Nanobody design review against a DNA-binding protein

The nanobody covers a largely helical surface of its target, a DNA-binding protein. Lysines, an arginine and several acidic residues lie among aromatic and small nonpolar side chains, and an adjoining loop presents a tryptophan.

Target sequence: MVKDNETVIQEFNELVNMSASELEQWLKSEDSTSSGWSKDDGSGETVGHDSGRKIIEILKKNPKKDPEGYEQDDIDHMRKVVAYCKRHLAQEEKAKKDTDSKSYKSLKNWGHDALKA

Starting nanobody sequence: QVQLVESGGGLVQPGGSLRLSCAASGFTLDDYFMTWVRQAPGKGPEWIAVIWAEETWPRTDSTKGRFTISRDNAKNTLYLQMTSLKPEDTALYYCAKLDRDGEEIEYRGPGTQVTVSS

Folding the sequences together gives this model.
């Protein structure tokens, strides 16, 4: 089902439960970084780190979370974040309880700390 | 066994078009982030675009708007549609499967050569 922008914004703000500051600190940690993107093979930022960085920007640009205060490019990314979080939370029920798991760490790159939910 | 096999490369004139295919077996494409990467002589690897679920991410500015990533879930096949080809697009193009979380490349194919020359 295709979701309208208003629904995407609402779900983003429910699923992204980390502040810009918390997410910034998380992305600086070694636990947030995967080594799967070798600099020799597909160098550059992981999809998760790219997403987290964009989430930080979205949160900083509209700190009051005004539904009319989001740019379309940001709403497009918010849609991806909602899709990611919903799919992975539905599949990774144990991720909420294991802070050492890849699934827990990956969700935090996308702004969702399962321990806060 | 996971396999990725690219095809559709070859010699093409500047301004031409090609569609690259990446046939996947051993897993369902829709479950994973998939990407196209190119490797040109004397350059580092460049990832072109990423696709996951209904979403796409163009990743390289010089190909943005000219190259489109897509897939056909029924055929379990990933595509890269290339238009307005330039000599600078000459490279080995390969597809890659990331893990379920989108964090690591798990497999890549051997690649298909694209050569853009008059």
């Amino acid at each position: 089902m295709v979701k309208d922008n208003e629904t995407v914004i609402q779900e983003f703000n429910e699923l992204v439960n980390m502040s810009a500051s918390e997410l910034e600190q998380w992305l600086k940690s070694e636990d947030s970084t995967s080594s799967g993107w070798s600099k020799d093979d597909g160098s550059g930022e992981t999809v998760g780190h790219d997403s987290g960085r964009k989430i930080i920007e979205i949160l900083k640009k509209n700190p009051k979370k005004d539904p009319e205060g989001y740019e379309q490019d940001d709403i497009d990314h918010m849609r991806k974040v909602v899709a990611y979080c919903k799919r992975h939370l539905a599949q990774e029920e144990k991720a909420k309880k294991d802070t050492d798991s890849k699934s827990y760490k990956s969700l935090k790159n996308w702004g969702h700390d399962a321990l806060k939910a | 066994q996971v396999q990725l096999v690219e095809s559709g490369g070859g010699l093409v004139q500047p301004g031409g078009s090609l569609r690259l295919s990446c046939a996947a077996s051993g897993f369902t494409l829709d479950d994973y982030f998939m990407t196209w990467v190119r490797q040109a002589p004397g350059k580092g690897p460049e990832w072109i675009a990423v696709i996951w679920a209904e979403e796409t991410w163009p990743r390289t500015d010089s190909t943005k708007g000219r190259f489109t990533i897509s897939r056909d879930n029924a055929k379990n096949t990933l595509y890269l549609q290339m238009t307005s080809l330039k000599p600078e697009d000459t490279a080995l193009y390969y597809c890659a499967k990331l893990d379920r979380d989108g964090e690591e490349i798990e497999y890549r194919g051997p690649g298909t050569q694209v050569t853009v020359s008059s």

Numbering runs sequentially along each chain, not by an antibody scheme. Target residues are always labelled as such; all others belong to the binder. Every structure here, and every gain, loss or neutral effect, is a computational estimate rather than a measurement. Each step mutates the baseline, the best design so far.

Step 1. W52I and W57F change CDR2, and D99R changes CDR3. W52 rests against target A83, Y84 and R87, W57 touches target K80, and D99 forms a salt bridge with target K102. The mutations are predicted to leave the complex about as stable as before and are not kept. The pose shifts: I52 loses target Y84, F57 adds target V47 and W110, and R99 has no consistent partner. Gains and losses may cancel.

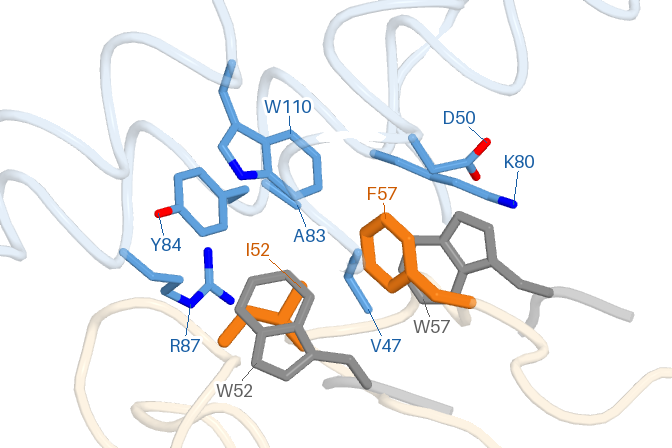
W57F and W52I near target V47, K80, A83, Y84, R87 and W110, with old side chains gray, new ones orange and target residues blue. Throughout, dashed lines are the polar contacts of just the one model drawn; the text counts only contacts that most of the models share.

Step 2. T56E replaces a CDR2 residue whose backbone hydrogen-bonds to target K80. Checked in silico, it looks like a wash, and the baseline stands. E56 only grazes that lysine, while R100 gains a hydrogen bond to target Q91. The added charge apparently finds no useful partner.

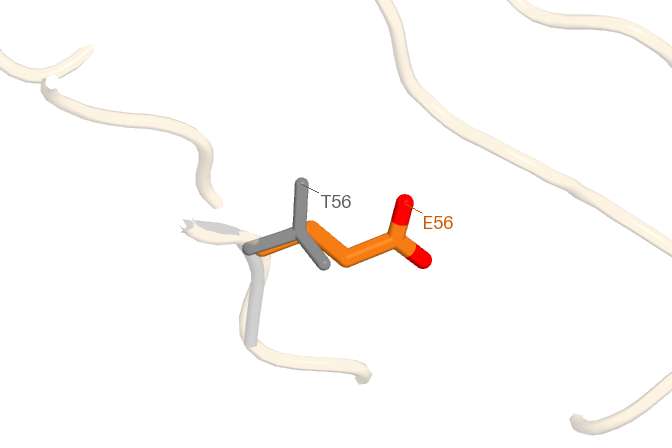
T56E, with no target residue close enough to be drawn.

Step 3. L98I, D101Y and E103D alter CDR3. L98 touches target W37; D101 touches target S106 and bonds through its backbone to target Y84; E103 contacts target S34, W37, K102, S106 and N109. Predicted affinity far exceeds that of the baseline, and all three mutations carry forward. Y101 lies against target H88, K102, S103 and S106 and hydrogen-bonds to target E92. I98 keeps target W37, D103 bonds to target S106, and G102 gains a backbone bond with target V47. The tyrosine plausibly fills space that aspartate leaves open, though this step cannot apportion credit.

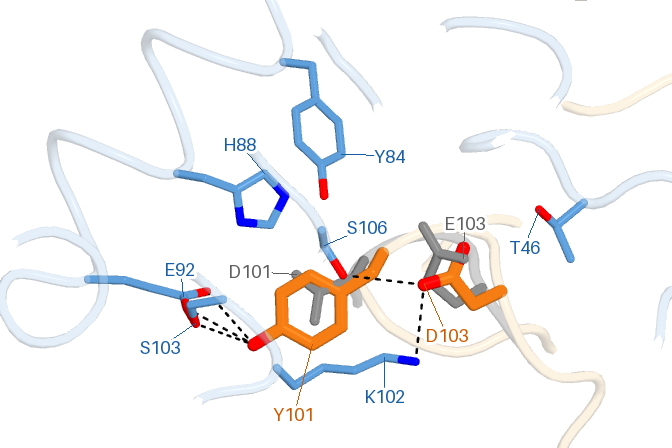
E103D and D101Y with target T46, Y84, H88, E92, K102, S103 and S106.

Step 4. W52G, R59Y and E104S come together. W52 covers target A83, Y84 and R87, R59 bonds to the backbone of target S43 and E45, and E104 brushes target W37. Interaction is predicted to be strongly disfavoured, so the baseline holds. The variant cannot be placed reliably on the target. Losing both the indole ring and the arginine's bonds may leave CDR2 unanchored.

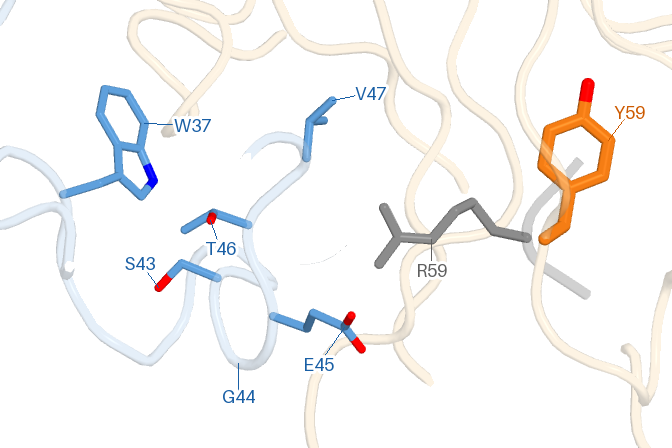
R59Y with target W37 and S43 through V47.

Step 5. W57D, I98M and Y101H replace residues touching, respectively, target V47 and K80, target W37, and the site around target H88 and E92. The set greatly destabilizes the modelled complex and is dropped. D57 pairs with target K80 but sits near the like-charged target D50, M98 has no lasting contact, and H101 misses target E92. Any of these could contribute.

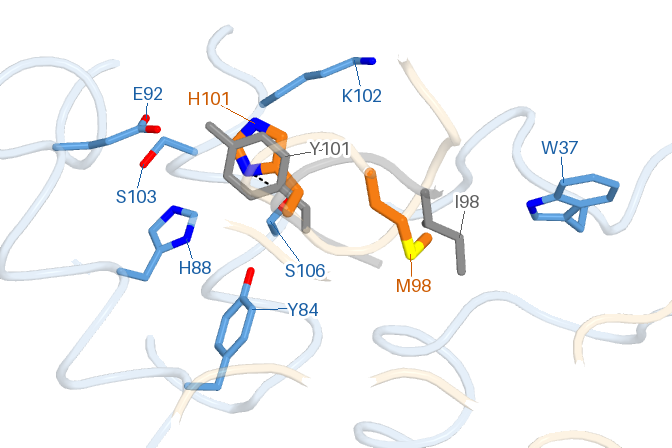
Y101H and I98M with target W37, H88, E92, K102 and S106.

Step 6. Y101S alone replaces the ring that contacts target H88, E92, K102, S103 and S106. In silico it looks like a major downgrade, and tyrosine stays. Serine makes only a backbone hydrogen bond to target Y84. A hydroxyl on a short side chain apparently cannot replace the ring's surface and reach.

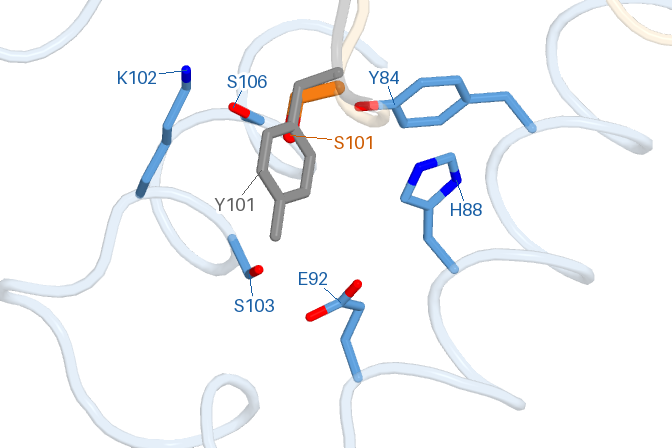
Y101S with target Y84, H88, E92, K102, S103 and S106.

Step 7. D99Y changes an aspartate that, in this baseline, only skims target K102. Computed affinity falls far behind, and the mutation is discarded. No dependable binding pose emerges. So faint a contact does not explain the loss; an effect on CDR3 shape is possible.

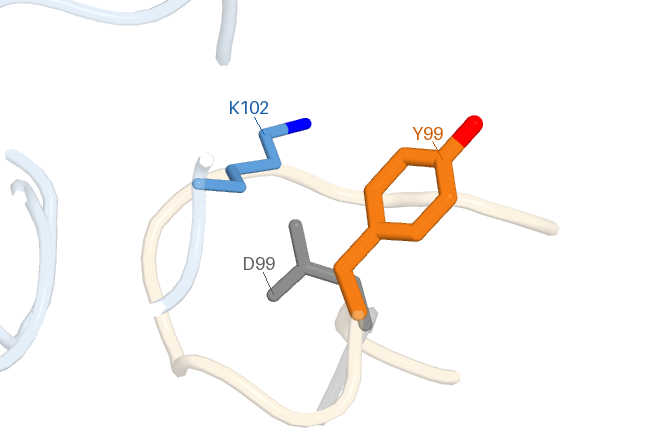
D99Y beside target K102.

Step 8. W52L exchanges the indole lying across target A83, Y84 and R87 for a branched side chain. Interaction is expected to be strongly disfavoured, and W52 remains. Leucine loses target A83, and R100 loses its backbone bond to target H88. Tryptophan's breadth seems useful in this pose, although isoleucine is tolerated in step 1, with other mutations and a shifted pose.

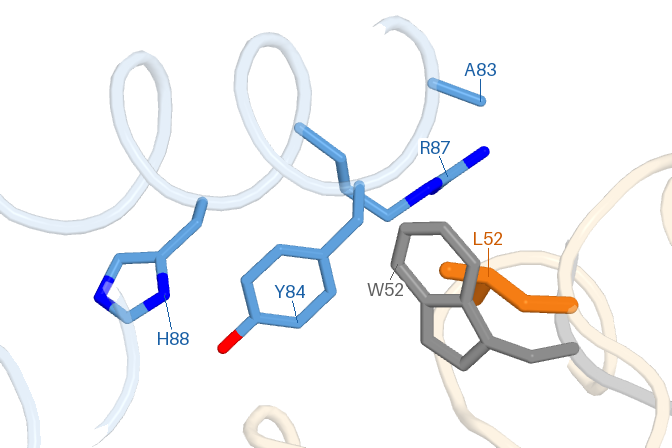
W52L with target A83, Y84, R87 and H88.

Step 9. V50W enlarges a CDR2 residue touching target W37 and V47. It is predicted to stabilize the complex and joins the baseline. W50 keeps those contacts and reaches target D50. R59 trades its bond to the target E45 backbone for a salt bridge with target D50, despite nearing the positive target K54. The larger ring probably fills spare room at the interface.

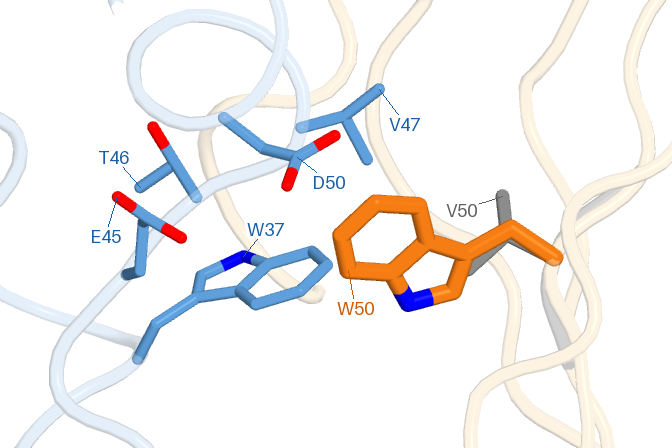
V50W with target W37, E45, T46, V47 and D50.

Step 10. R100F replaces a CDR3 residue whose backbone bonds to target H88. The computed result looks like a large downgrade, so R100 stays. F100 lies against target H88 and E92, but D30 loses its backbone bond to target R87 and I98 leaves target W37. Accommodating the ring may unsettle the wider interface.

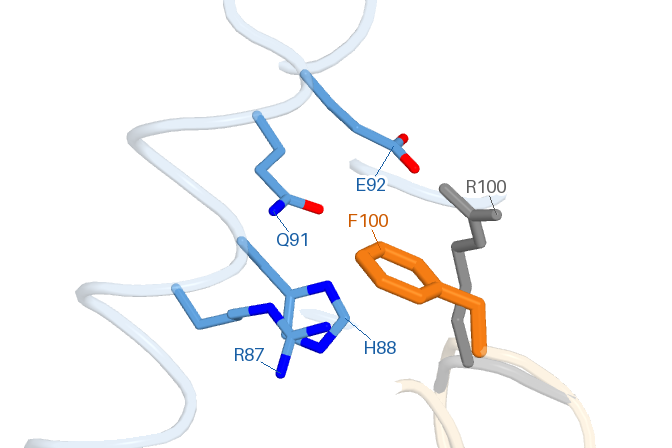
R100F with target R87, H88, Q91 and E92.

Step 11. W50V, W52F and Y101S shrink three aromatics. W50 touches target W37, V47 and D50, W52 touches target A83, Y84 and R87, and Y101 sits by target H88 and E92. Predicted affinity trails the baseline by a wide margin, and none is kept. V50 retains only target V47, F52 loses target A83, and S101 loses target H88 and E92. Thinner packing at all these sites is the likely cause.

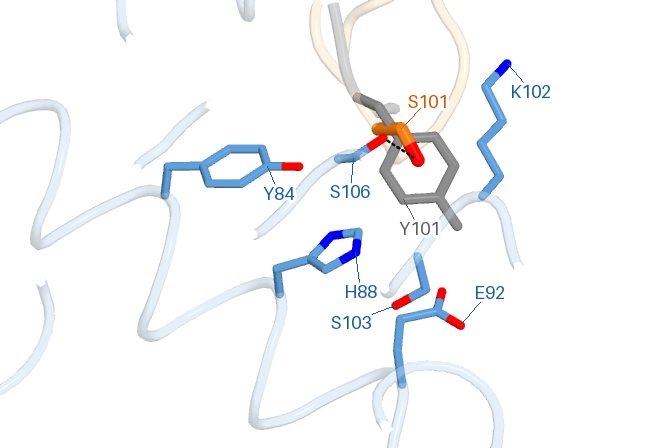
Y101S with target Y84, H88, E92, K102, S103 and S106.

Step 12. D99E lengthens an acid that now forms a salt bridge with target K102. Modelled interaction is strongly disfavoured, and the baseline is unchanged. The bridge survives, but the binder moves, separating F33 from target V47 and W52 from target Y84. This pose may depend on aspartate's length as well as its charge, a constraint not evident in the starting design in step 1.

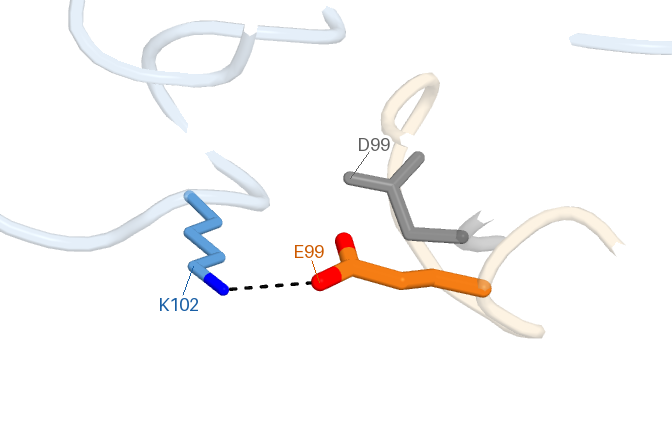
D99E beside target K102.

Step 13. E55W, W57F and Y101S span CDR2 and CDR3. E55 forms a salt bridge with target K80, W57 leans on that lysine, and Y101 occupies its site by target H88 and E92. The combination is predicted to destabilize the complex and is set aside. W55 covers target R79, K80 and A83, and F57 adds target V47, H77 and W110, while S101 has only a backbone bond to target Y84. The added CDR2 packing may partly offset the missing tyrosine.

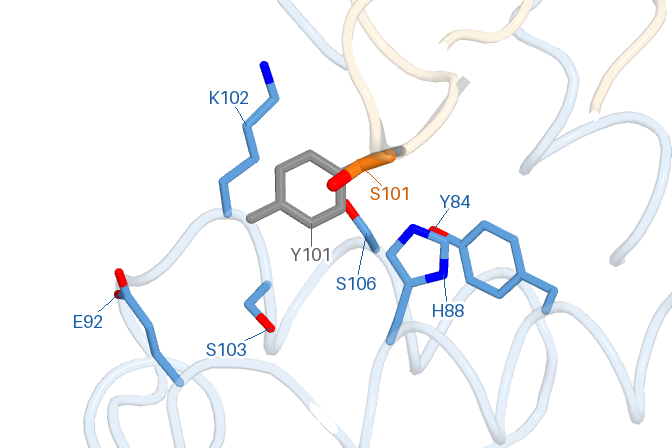
Y101S among target Y84, H88, E92, K102, S103 and S106.

Step 14. W50I, R59E and Y101V replace the indole against target W37, V47 and D50, the arginine paired with target D50, and the tyrosine bonded to target E92. In silico this looks like a severe downgrade, and the baseline stands. The model settles on no trustworthy arrangement. Lost aromatic surface and repulsion between E59 and target D50 are both plausible causes.

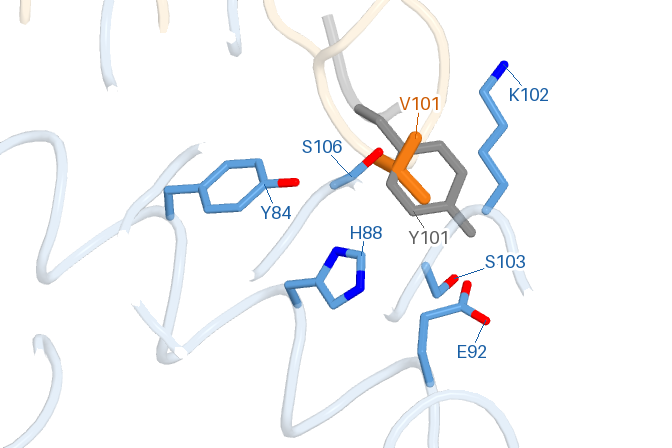
Y101V with target Y84, H88, E92, K102, S103 and S106.

Step 15. G102F adds a side chain where the binder shares a backbone-to-backbone hydrogen bond with target V47. Expected affinity is far below the baseline's, so glycine remains. The bond disappears, F102 meets target K102 and S103 instead, and framework W47 loses target W37. The ring probably forces the loop to rearrange.

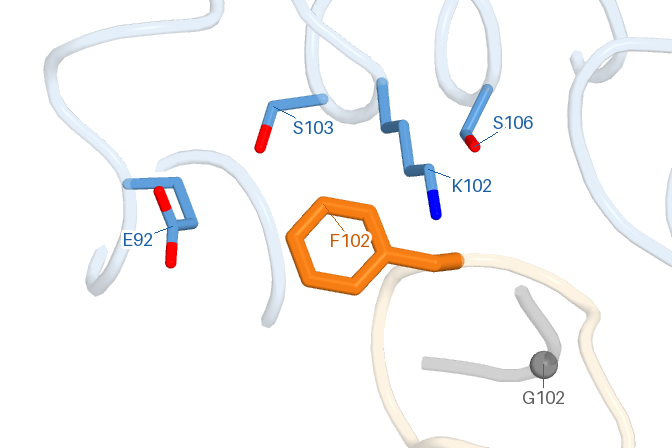
G102F with target E92, K102, S103 and S106, the old binder laid onto the new pose.

Step 16. G102S puts a small polar side chain on the same glycine, bonded to target V47. Interaction is predicted to be strongly disfavoured, and the mutation is dropped. No reliable pose is found. Together with step 15, this suggests that the position needs glycine's backbone freedom or has no room for a side chain.

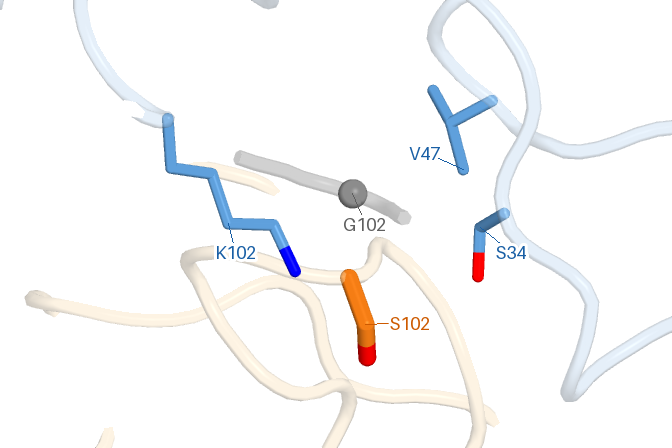
G102S laid onto the earlier design's pose, with target S34, V47 and K102.

Step 17. E55F replaces the glutamate that rests on target K80 and pairs with its charge. It stabilizes the modelled complex and carries forward. F55 lies across target R79, K80 and A83, though D103 loses its contacts with target K102 and S106. Arginine and lysine have long nonpolar stems, and covering these and the alanine seems worth more than the salt bridge.

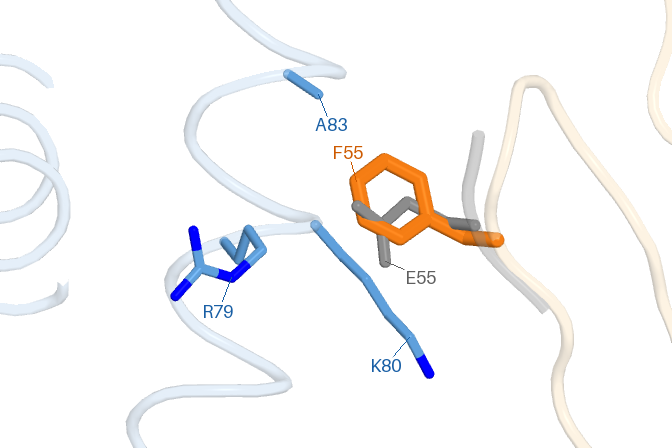
E55F with target R79, K80 and A83.

Step 18. F55V shortens the side chain lying over target R79, K80 and A83. Checked in silico, it looks like a large downgrade, and F55 stays. Valine reaches only target K80, and W57 loses target V47. Nonpolar character alone appears insufficient without the size to span this patch.

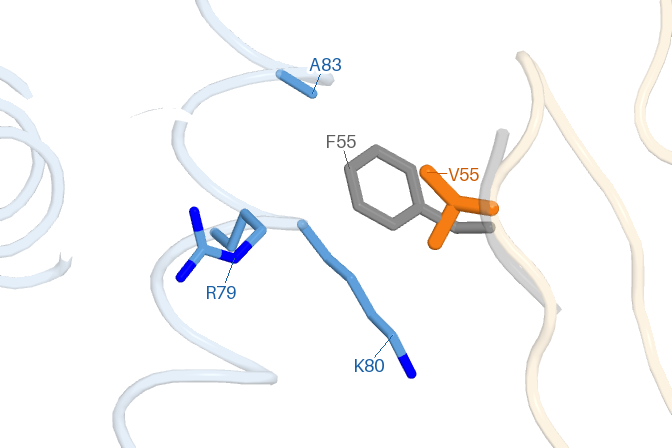
F55V with target R79, K80 and A83.

Step 19. W50V, I98L and D103E restore three starting residues. W50 touches target W37, T46, V47 and D50, while I98 rests on target W37 and D103 makes a backbone bond to it. Predicted affinity trails that of the baseline, which is retained. V50 keeps only target V47, L98 has no stable contact, and E103 bonds to target N109. The R59 salt bridge and G102 backbone bond also vanish. Step 9 suggests that losing W50 contributes, but the other reversions are not isolated.

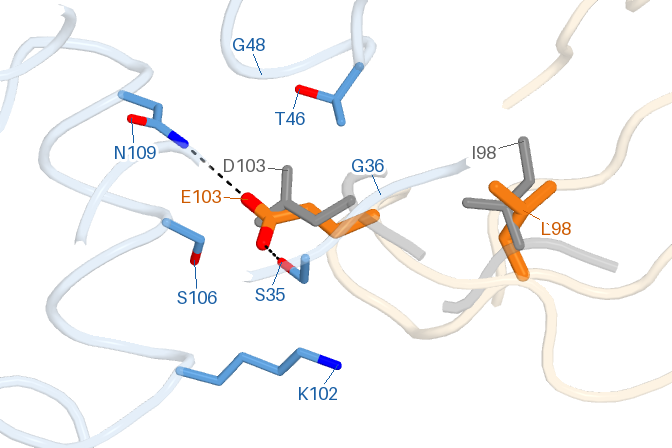
D103E and I98L with target S35, G36, T46, G48, K102, S106 and N109.

The best design overall is that of step 17, which carries V50W, E55F, L98I, D101Y and E103D and is predicted to bind far better than the start.

Final nanobody sequence: QVQLVESGGGLVQPGGSLRLSCAASGFTLDDYFMTWVRQAPGKGPEWIAWIWAEFTWPRTDSTKGRFTISRDNAKNTLYLQMTSLKPEDTALYYCAKIDRYGDEIEYRGPGTQVTVSS

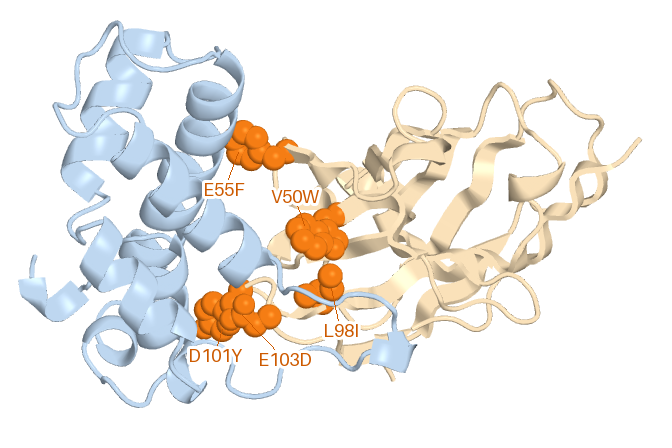
The whole final complex, with the target pale blue, the binder pale orange and side chains that differ from the start as orange spheres.

Against this target, the predictions favour large aromatics at three positions, each supported by a single mutation. Tyrosine at 101 lies against target H88 and hydrogen-bonds to target E92. Tryptophan at 50 covers target W37, T46, V47 and D50. Phenylalanine at 55 spans target R79, K80 and A83, a basic patch where a ring fares better than a complementary charge.

Around these, the predictions favour keeping W52 across target A83, Y84 and R87, the short acid D99 by target K102, R100 with its backbone bond to target H88, and G102 against the target V47 backbone. I98 and D103 by target W37, W57 by target K80 and R59 by target D50 fit the modelled interface, but their separate contributions are unknown.

In this pose, the predictions argue against shrinking the aromatics at 50, 52, 55 or 101, adding a side chain at 102, lengthening the acid at 99, or placing a ring at 99 or 100. Added bulk appears to help where it extends existing packing and leaves the surrounding interface largely in place.